# Antibody substitutions against a ribbon-helix-helix antitoxin

The target is a ribbon-helix-helix domain protein from Bacteroidaceae, the antitoxin component of a toxin-antitoxin system.

Target sequence: MAKIIEYKTLKKRIVRAISKGNHSTKYIIEAVECELQYRDFCRAIAELQCEGIVSYSDELEGYYLTK

Starting antibody Fv, numbered sequentially along each chain: VH: QVQLQESGPGLVEPSGTLSLTCAVSGGSVSGLHVWTWVRQTPGTGLEWIGEINPLGRTNYNPSLKSRVTISVDKSKNQFSLKLSSVIAADTAAYYCARRLNLGAGFDYWGQGTLVTVSS VL: DIQMTQSPSSLSASVGDRVSITCRASQNISKYLNWYQQKPGKAPKLLINAASNLASGVPSRVSGSGSGTDFTLTISSLQSEDFATYYCQQANSDPLTFGQGTKVEIK

Structure prediction before any mutation:
């Protein structure tokens, strides 16, 4: 059973997973191990985009670090 | 560029099953986006039917939940809707649509297809 | 379910007019409110994502504002292509729900 990740830690792990080459929602979620927290993932990734840390690319079909 | 196109029978008999397919081109159906079915009538307006997320989990409108099945066929790059035990009130224009995640709007829609349930 | 109520249900306006459409949610939806434009026989087209962010290709005369329960779509100088029906939609909670629509007609 997957462990529930505290929200602040979840955001940090998402950034780390993207930095290691995970760009699709499925691959990021698998790398972070947050399958039980899909709603939290969606909120966290949206916040990271608003903060200018993560960008979504439709052309590349994935999430990338902005900086 | 991403394009969505609905297909399926436009006429369904009462108590039958409405079955539609959405073909996705210019992008992948798997792993990133949420794939959604929405219907529209003049009387009820726009109604969310349900969707399938990048993990393959479905979420359905409680008003339709017992009658709805949404699935993905990765090999054909398509997703589908089945609505069982149809009645006249299920007559509507049916749209497939895409959104990035749970908080986002639907950025691509199919052209829509009218399905009539005739008595 | 979160009910979305638009005002007005319809309005008549002339090219060049400033028009505003409001959308009220029955409970707090933060900024998870989207706006669509729909013309007869066509699918809805996304105009505004997350209360205020213009979708790609949407002209700058279209804007959105609000958070919580009260949201506004504004067209600053109405053009002929803006005569359509407009819908708001909340994406905060399942089931996703739409407003009843606002029809903008030529006067």
């Amino acid at each position: 059973m997957a462990k529930i990740i505290e929200y602040k830690t979840l955001k940090k792990r998402i950034v780390r997973a993207i930095s290691k080459g995970n760009h699709s929602t499925k691959y990021i979620i698998e790398a972070v191990e947050c399958e039980l927290q899909y709603r939290d993932f969606c909120r966290a990734i949206a916040e990271l985009q608003c903060e200018g840390i993560v960008s979504y690319s439709d052309e590349l079909e994935g999430y990338y670090l902005t900086k | 560029q991403v394009q969505l196109q609905e297909s399926g029978p436009g006429l369904v008999e009462p108590s039958g099953t409405l079955s539609l397919t959405c073909a996705v081109s210019g992008g992948s159906v798997s792993g990133l986006h949420v794939w959604t079915w929405v219907r529209q009538t003049p009387g009820t307006g726009l109604e969310w039917i349900g969707e399938i997320n990048p993990l393959g989990r479905t979420n359905y409108n409680p008003s339709l939940k017992s009658r709805v099945t949404i699935s993905v066929d990765k090999s054909k790059n398509q997703f589908s809707l089945k609505l069982s035990s149809v009645i006249a009130a299920d007559t509507a224009a049916y749209y497939c649509a895409r959104r990035l995640n749970l908080g986002a709007g639907f950025d691509y829609w199919g052209q829509g297809t009218l399905v009539t349930v005739s008595s | 379910d979160i009910q979305m109520t638009q005002s007005p249900s319809s309005l008549s306006a002339s090219v060049g007019d400033r028009v505003s459409i409001t959308c009220r949610a029955s409970q707090n939806i933060s900024k998870y409110l989207n706006w669509y434009q729909q013309k007869p026989g066509k699918a809805p087209k996304l105009l505004i994502n997350a209360a205020s962010n213009l979708a790609s290709g949407v002209p700058s005369r279209v804007s959105g504002s609000g958070s919580g329960t009260d949201f506004t779509l504004t067209i600053s100088s109405l053009q002929s292509e803006d005569f359509a029906t407009y819908y708001c939609q909340q994406a905060n909670s399942d089931p996703l729900t739409f407003g009843q629509g606002t029809k903008v007609e030529i006067k």

All structures and changes in binding described here are computed predictions, not measurements.

## The heavy-chain loops and their light-chain neighbors

What do heavy-chain P54K and light-chain D94S do to the starting design?

Predicted affinity falls sharply. P54 in CDR-H2 rests against target T25 and Y38, while D94 in CDR-L3 forms a salt bridge with target R39. The variant has no reliable modelled placement. Losing either the compact ring or the charge pair could be responsible, and the starting sequence remains the working design.

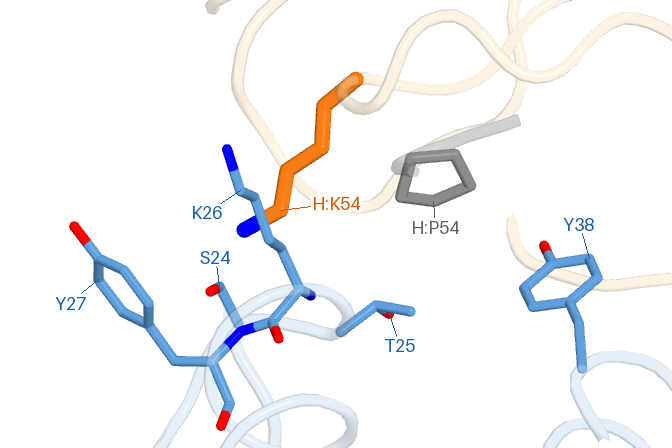
Heavy-chain P54K is overlaid on the earlier pose, with the old side chain gray, the new one orange, and target residues including T25 and Y38 blue. In every panel, a dashed line is a polar contact in that particular model; the description keeps to bonds found in a majority of the models.

How does heavy-chain H33P fare with light-chain N92S?

The pair scores far below the working design. H33 in CDR-H1 hydrogen-bonds to target Y56, whereas N92 in CDR-L3 only grazes target R39. No convincing complex emerges for the variant. Proline cannot supply that bond and may bend the loop, though its effect is not isolated.

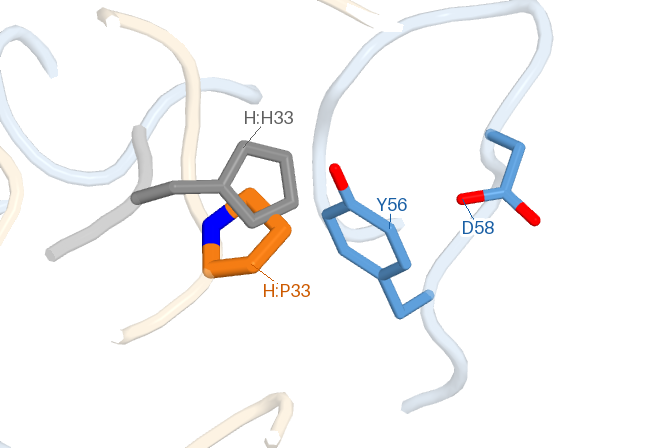
Heavy-chain H33P is shown with target Y56 and D58.

What happens when heavy-chain N53V accompanies P54K?

The calculation strongly disfavors the variant. Both original CDR-H2 residues lie against target Y38, and their replacements cannot be placed with confidence. P54K now appears in two poor variants, suggesting that a long, charged side chain suits this aromatic surface badly, but it is never tested alone.

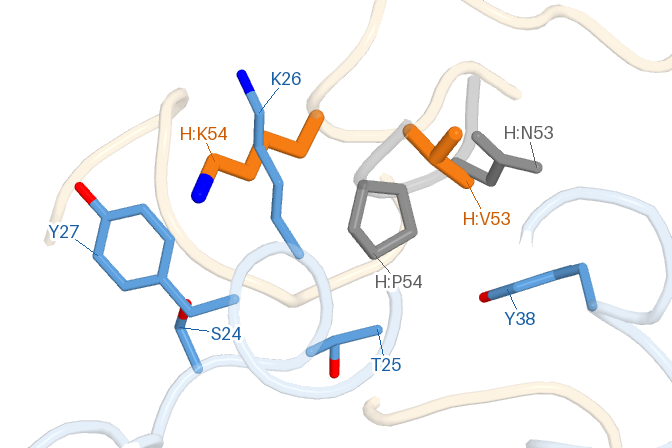
Heavy-chain N53V and P54K are overlaid on the earlier pose near target T25, K26 and Y38.

What does heavy-chain H33N do?

Predicted affinity drops steeply. Asparagine could in principle replace histidine's hydrogen bond to target Y56, yet the binding geometry becomes uncertain. Keeping a polar side chain seems insufficient in this loop.

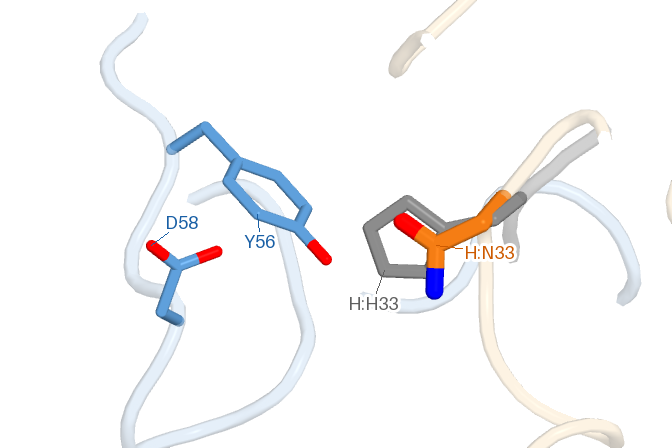
Heavy-chain H33N appears beside target Y56 and D58.

How does heavy-chain S30A compare with the working design?

It scores far lower. Neither serine nor alanine at this CDR-H1 position holds a steady target contact, but nearby heavy-chain S28 loses its backbone hydrogen bond to target E61. The hydroxyl of S30 may help shape the loop.

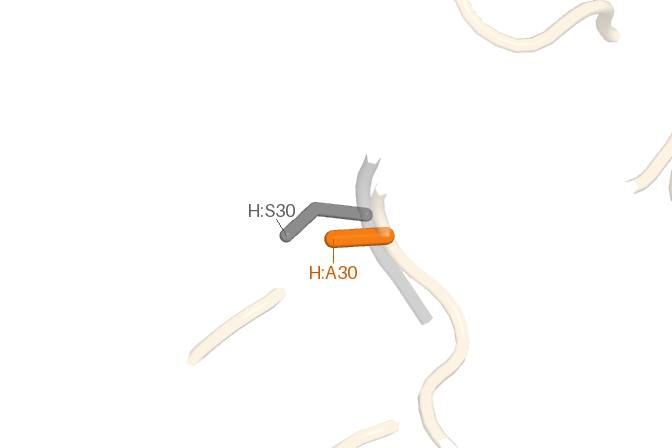
Heavy-chain S30A is shown with no target residue close enough to draw.

What is the effect of heavy-chain R57S?

Predicted affinity is essentially unchanged, and the substitution is not kept. Neither residue at this CDR-H2 position engages the target consistently, which probably explains the tolerance.

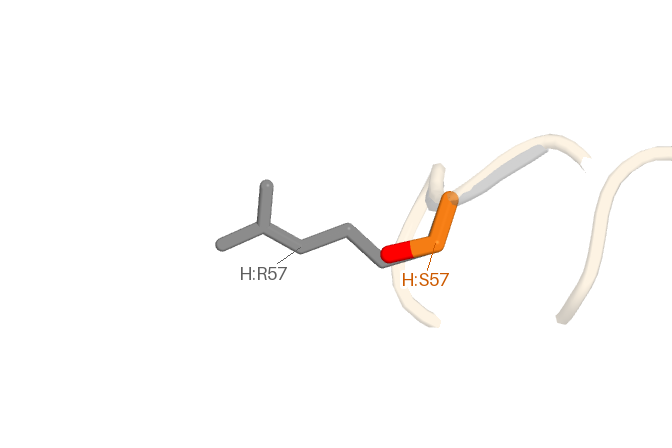
Heavy-chain R57S is shown without target residues, as none lies close enough.

How do heavy-chain L32F and P54V fare together?

They are heavily disfavored by the calculation. L32 in CDR-H1 nestles among target S24, Y56, E61, G62 and Y63, and its backbone hydrogen-bonds to target T25. With it replaced, along with the proline against target T25 and Y38, no dependable pose remains. Phenylalanine may crowd its site, or valine may loosen CDR-H2.

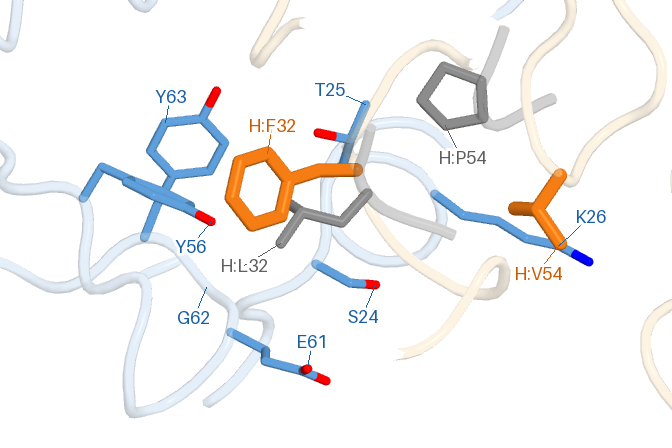
Heavy-chain L32F and P54V are overlaid on the earlier pose near target S24, T25, Y56 and E61.

What follows from heavy-chain L100P?

Predicted affinity falls a long way. L100 in CDR-H3 offers a nonpolar surface to target Y56 and Y63, while the proline variant has no trustworthy placement. Proline probably lacks the reach to cover those rings and may also distort the backbone.

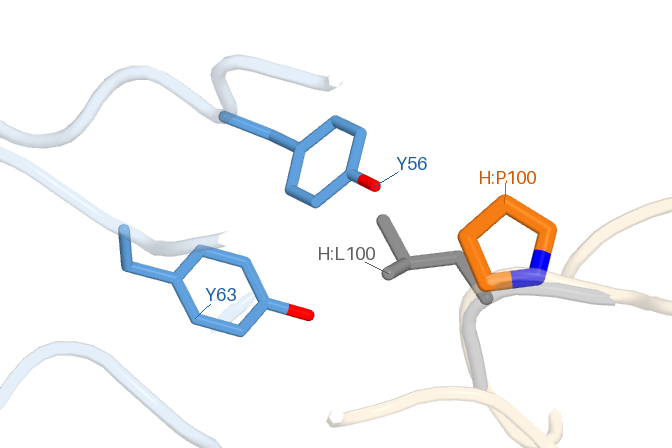
Heavy-chain L100P is overlaid on the earlier pose beside target Y56 and Y63.

Where does a variant with heavy-chain G31Y and N101F stand?

It scores below the working design. Y31 in CDR-H1 keeps glycine's backbone hydrogen bonds with target T25 and K26 and adds packing against K26. In CDR-H3, F101 still meets target C42 and reaches I45 and A46, but gives up asparagine's hydrogen bond to target Y63. Heavy-chain L100 also loses contact with Y63. These losses may outweigh both the added packing and the end of a like-charge approach between heavy-chain K74 and target K26.

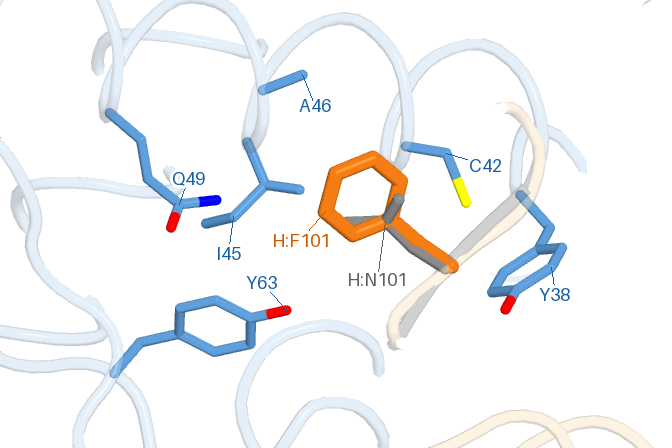
Heavy-chain N101F is shown among target C42, I45, A46 and Y63.

What do heavy-chain L100G and Y108W do in CDR-H3?

They lower predicted affinity greatly. Glycine removes the side chain that meets target Y56 and Y63, while Y108 only brushes target D58 to begin with. The variant's pose is unresolved, as with L100P, which hints that the missing leucine matters without clearing the tryptophan.

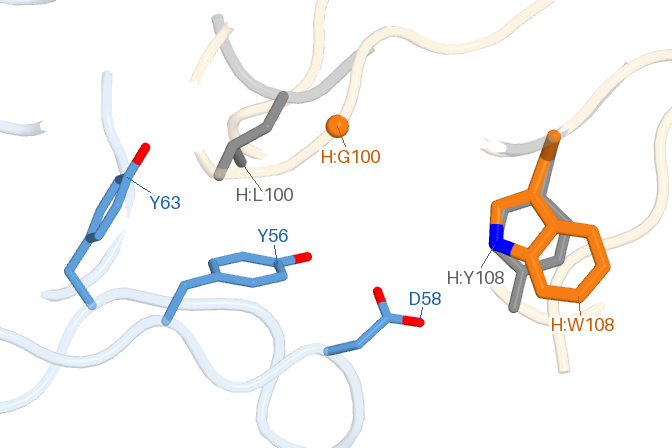
Heavy-chain L100G and Y108W are overlaid on the earlier pose with target Y56, D58 and Y63.

How does the calculation treat heavy-chain G31Q?

It strongly disfavors the substitution. G31 bonds backbone to backbone with target T25 and K26, and the glutamine variant cannot be positioned reliably. Since the larger tyrosine keeps those bonds in its variant, size alone is an unlikely cause, and the contacts leave this result unexplained.

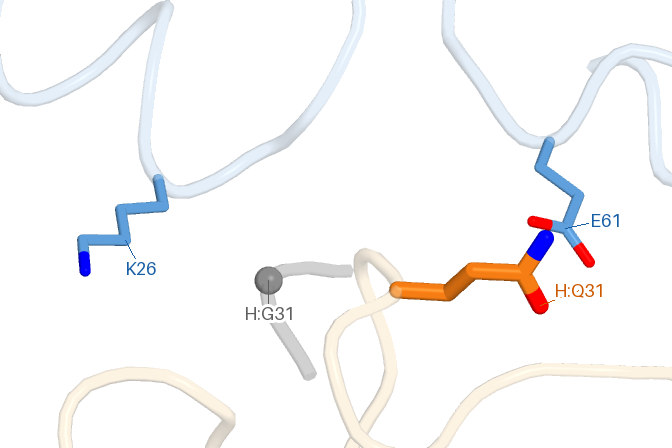
Heavy-chain G31Q is overlaid on the earlier pose near target K26 and E61.

What results from combining heavy-chain L32S and H33N?

Predicted affinity rises sharply, and this variant becomes the working design. S32 gives up leucine's broad packing, keeps the backbone bond to target T25, and adds hydrogen bonds to the backbones of target T25 and E61. N33 bonds to target Y56, as histidine does. Elsewhere, heavy-chain S28 gains a hydrogen bond to target E61 and heavy-chain L55 reaches target Y38. Heavy-chain G31 loses its backbone bonds to the target, and heavy-chain L100 leaves target Y63.

A small hydroxyl side chain plausibly lets the loop settle against exposed target backbone. Because H33N alone scores so poorly, L32S makes the difference within the pair, but whether it would help alone is unknown.

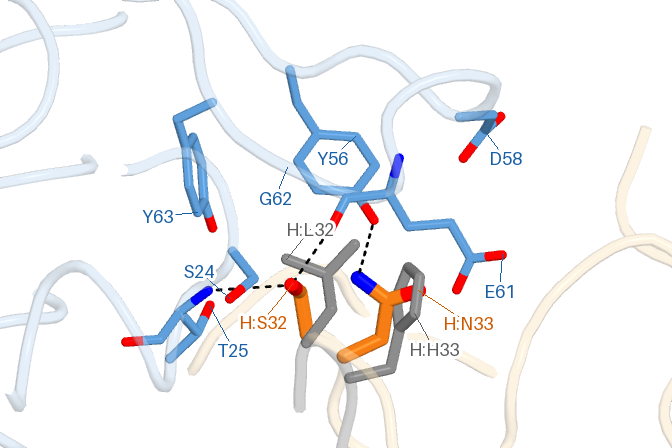
Heavy-chain L32S and H33N are shown with target T25, Y56, E61 and Y63.

## The light-chain edge and the heavy-chain H1 loop

What does light-chain Y32W do to the working design?

It raises predicted affinity and is carried forward. Tyrosine at this CDR-L1 position lies against target R43, and tryptophan extends that contact along the helix to A46 and E47. Its larger ring probably covers the helical surface more fully. Heavy-chain S32 also gains packing with target Y56, while heavy-chain N101 meets target I45 and hydrogen-bonds to target Q49.

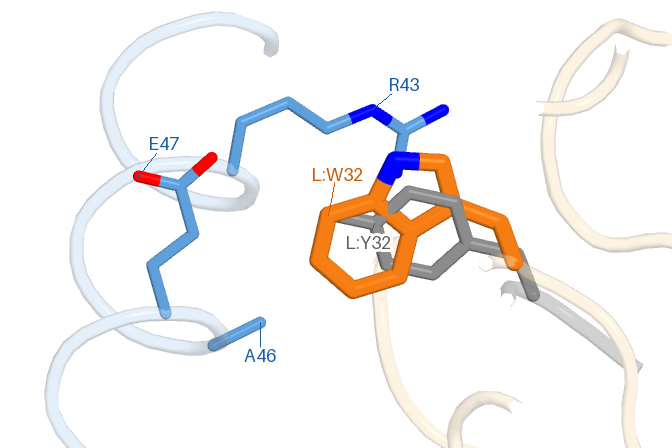
Light-chain Y32W is shown beside target R43, A46 and E47.

How does heavy-chain S32F fare with light-chain K31N?

The variant scores far below the working design. F32 lies against target S24, T25 and K26, without serine's hydrogen bonds or its contact with target Y56. Heavy-chain S28 and S30 lose hydrogen bonds to target E61 and K26 respectively, and heavy-chain L55 leaves target I29, although heavy-chain Y108 gains a bond to target D58. K31N removes only a faint CDR-L1 contact with target C50, so a bulky ring displacing CDR-H1 is the likelier cause.

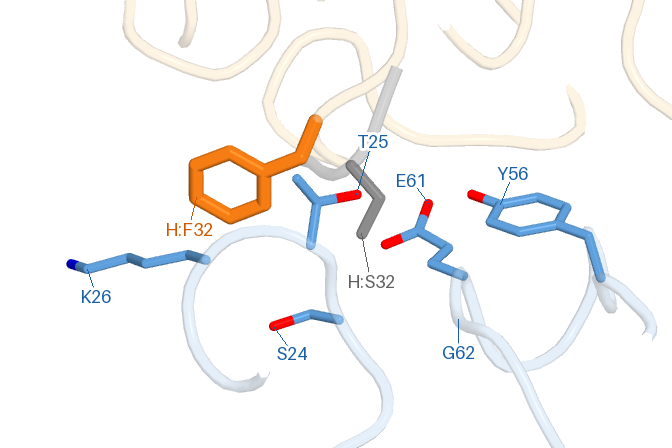
Heavy-chain S32F is shown among target S24, T25, K26 and E61.

What comes of heavy-chain S28T and Y108K?

Predicted affinity stays about level, and neither substitution is kept. Threonine preserves serine's hydrogen bonds to target E61, presumably because it also carries a hydroxyl. Lysine, like tyrosine, only skims target D58 and forms no salt bridge. New backbone bonds from heavy-chain V2 to target D58 and from heavy-chain L100 to target Y63 bring no evident net benefit.

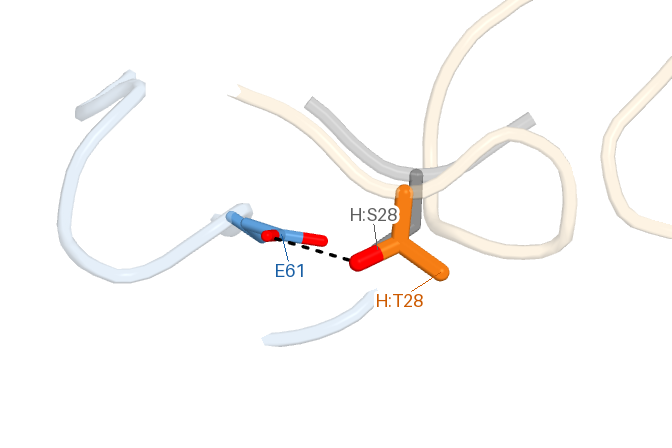
Heavy-chain S28T is shown next to target E61.

What happens when heavy-chain S32F is paired with light-chain N53T?

The calculation strongly disfavors the pair. Light-chain position 53 in CDR-L2 grazes target C50 with either residue. F32 again trades serine's hydrogen bonds for packing against target S24, T25 and K26, with the same changes elsewhere. Seeing this pattern with different partners points to phenylalanine as the cause.

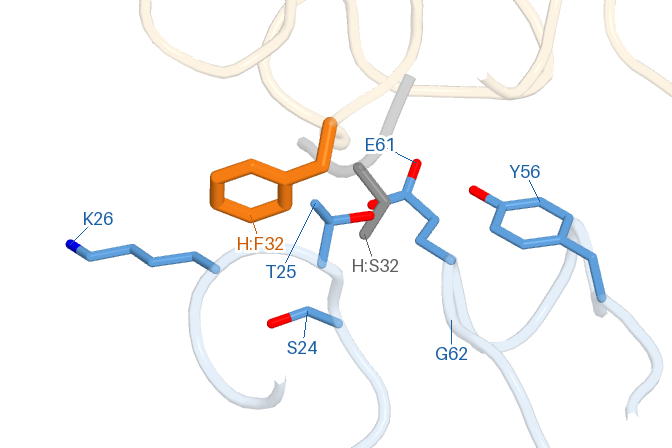
Heavy-chain S32F appears with target S24, T25, K26 and Y56.

## Where CDR-H3 and CDR-L3 meet the target helix

How do heavy-chain G103F and light-chain A91S affect the working design?

Predicted affinity rises, and both are kept. G103 scarcely reaches target C42, R43 and A46, whereas phenylalanine packs against target R39, C42 and R43. S91 loses alanine's backbone bond to target R43 and has no steady contact. Light-chain N92 shifts its backbone bond from target R43 to R39, light-chain W32 leaves R43, and light-chain K31 settles against target C50. Heavy-chain N101 loses its bond to target Y63. The ring probably fills space beside the cysteine and the nonpolar stems of the arginines, but neither substitution is tested alone.

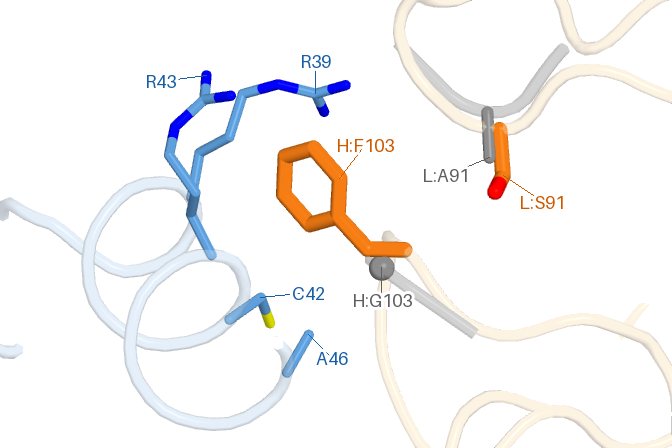
Heavy-chain G103F and light-chain A91S are shown with target R39, C42, R43 and A46.

## The whole interface

The best design overall carries heavy-chain L32S, H33N and G103F with light-chain Y32W and A91S. Its predicted affinity is far above the starting design's, and its interface is modelled with confidence.

Final sequence: VH: QVQLQESGPGLVEPSGTLSLTCAVSGGSVSGSNVWTWVRQTPGTGLEWIGEINPLGRTNYNPSLKSRVTISVDKSKNQFSLKLSSVIAADTAAYYCARRLNLFAGFDYWGQGTLVTVSS VL: DIQMTQSPSSLSASVGDRVSITCRASQNISKWLNWYQQKPGKAPKLLINAASNLASGVPSRVSGSGSGTDFTLTISSLQSEDFATYYCQQSNSDPLTFGQGTKVEIK

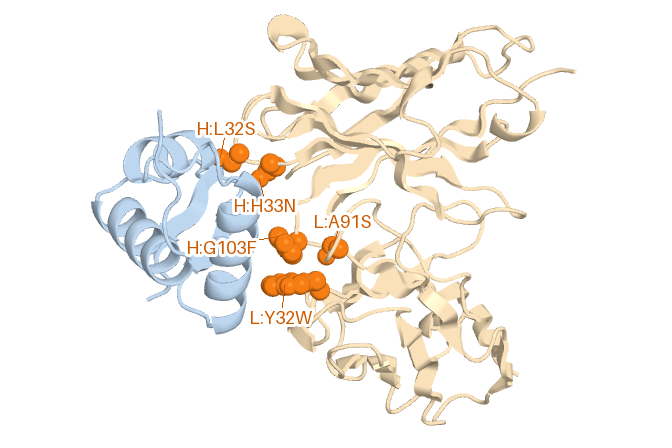
The final complex is shown with the target pale blue, the binder pale orange, and side chains that differ from the start as orange spheres.

Near target T25, Y56 and E61, the predictions favor small polar side chains in CDR-H1: heavy-chain S32 together with N33, a hydroxyl at position 28, and serine retained at 30. Around target Y38, they favor keeping heavy-chain N53, P54 and L55. Heavy-chain L100 supplies nonpolar contact with target Y56, and heavy-chain R98, though never varied, pairs with target D58.

Along the target helix from R39 to C50, the predictions favor broad nonpolar and aromatic surfaces. These come from light-chain W32 and from heavy-chain L102 and F103, the latter accompanied by light-chain S91.

The calculation argues against phenylalanine at heavy-chain 32, alanine at 30, glutamine at 31 and proline at 100. Variants that replace heavy-chain P54 or carry heavy-chain H33P or L100G also score poorly, although each includes another substitution. Added bulk is not favored everywhere along the helix either, since heavy-chain N101F with G31Y gains packing yet lowers predicted affinity.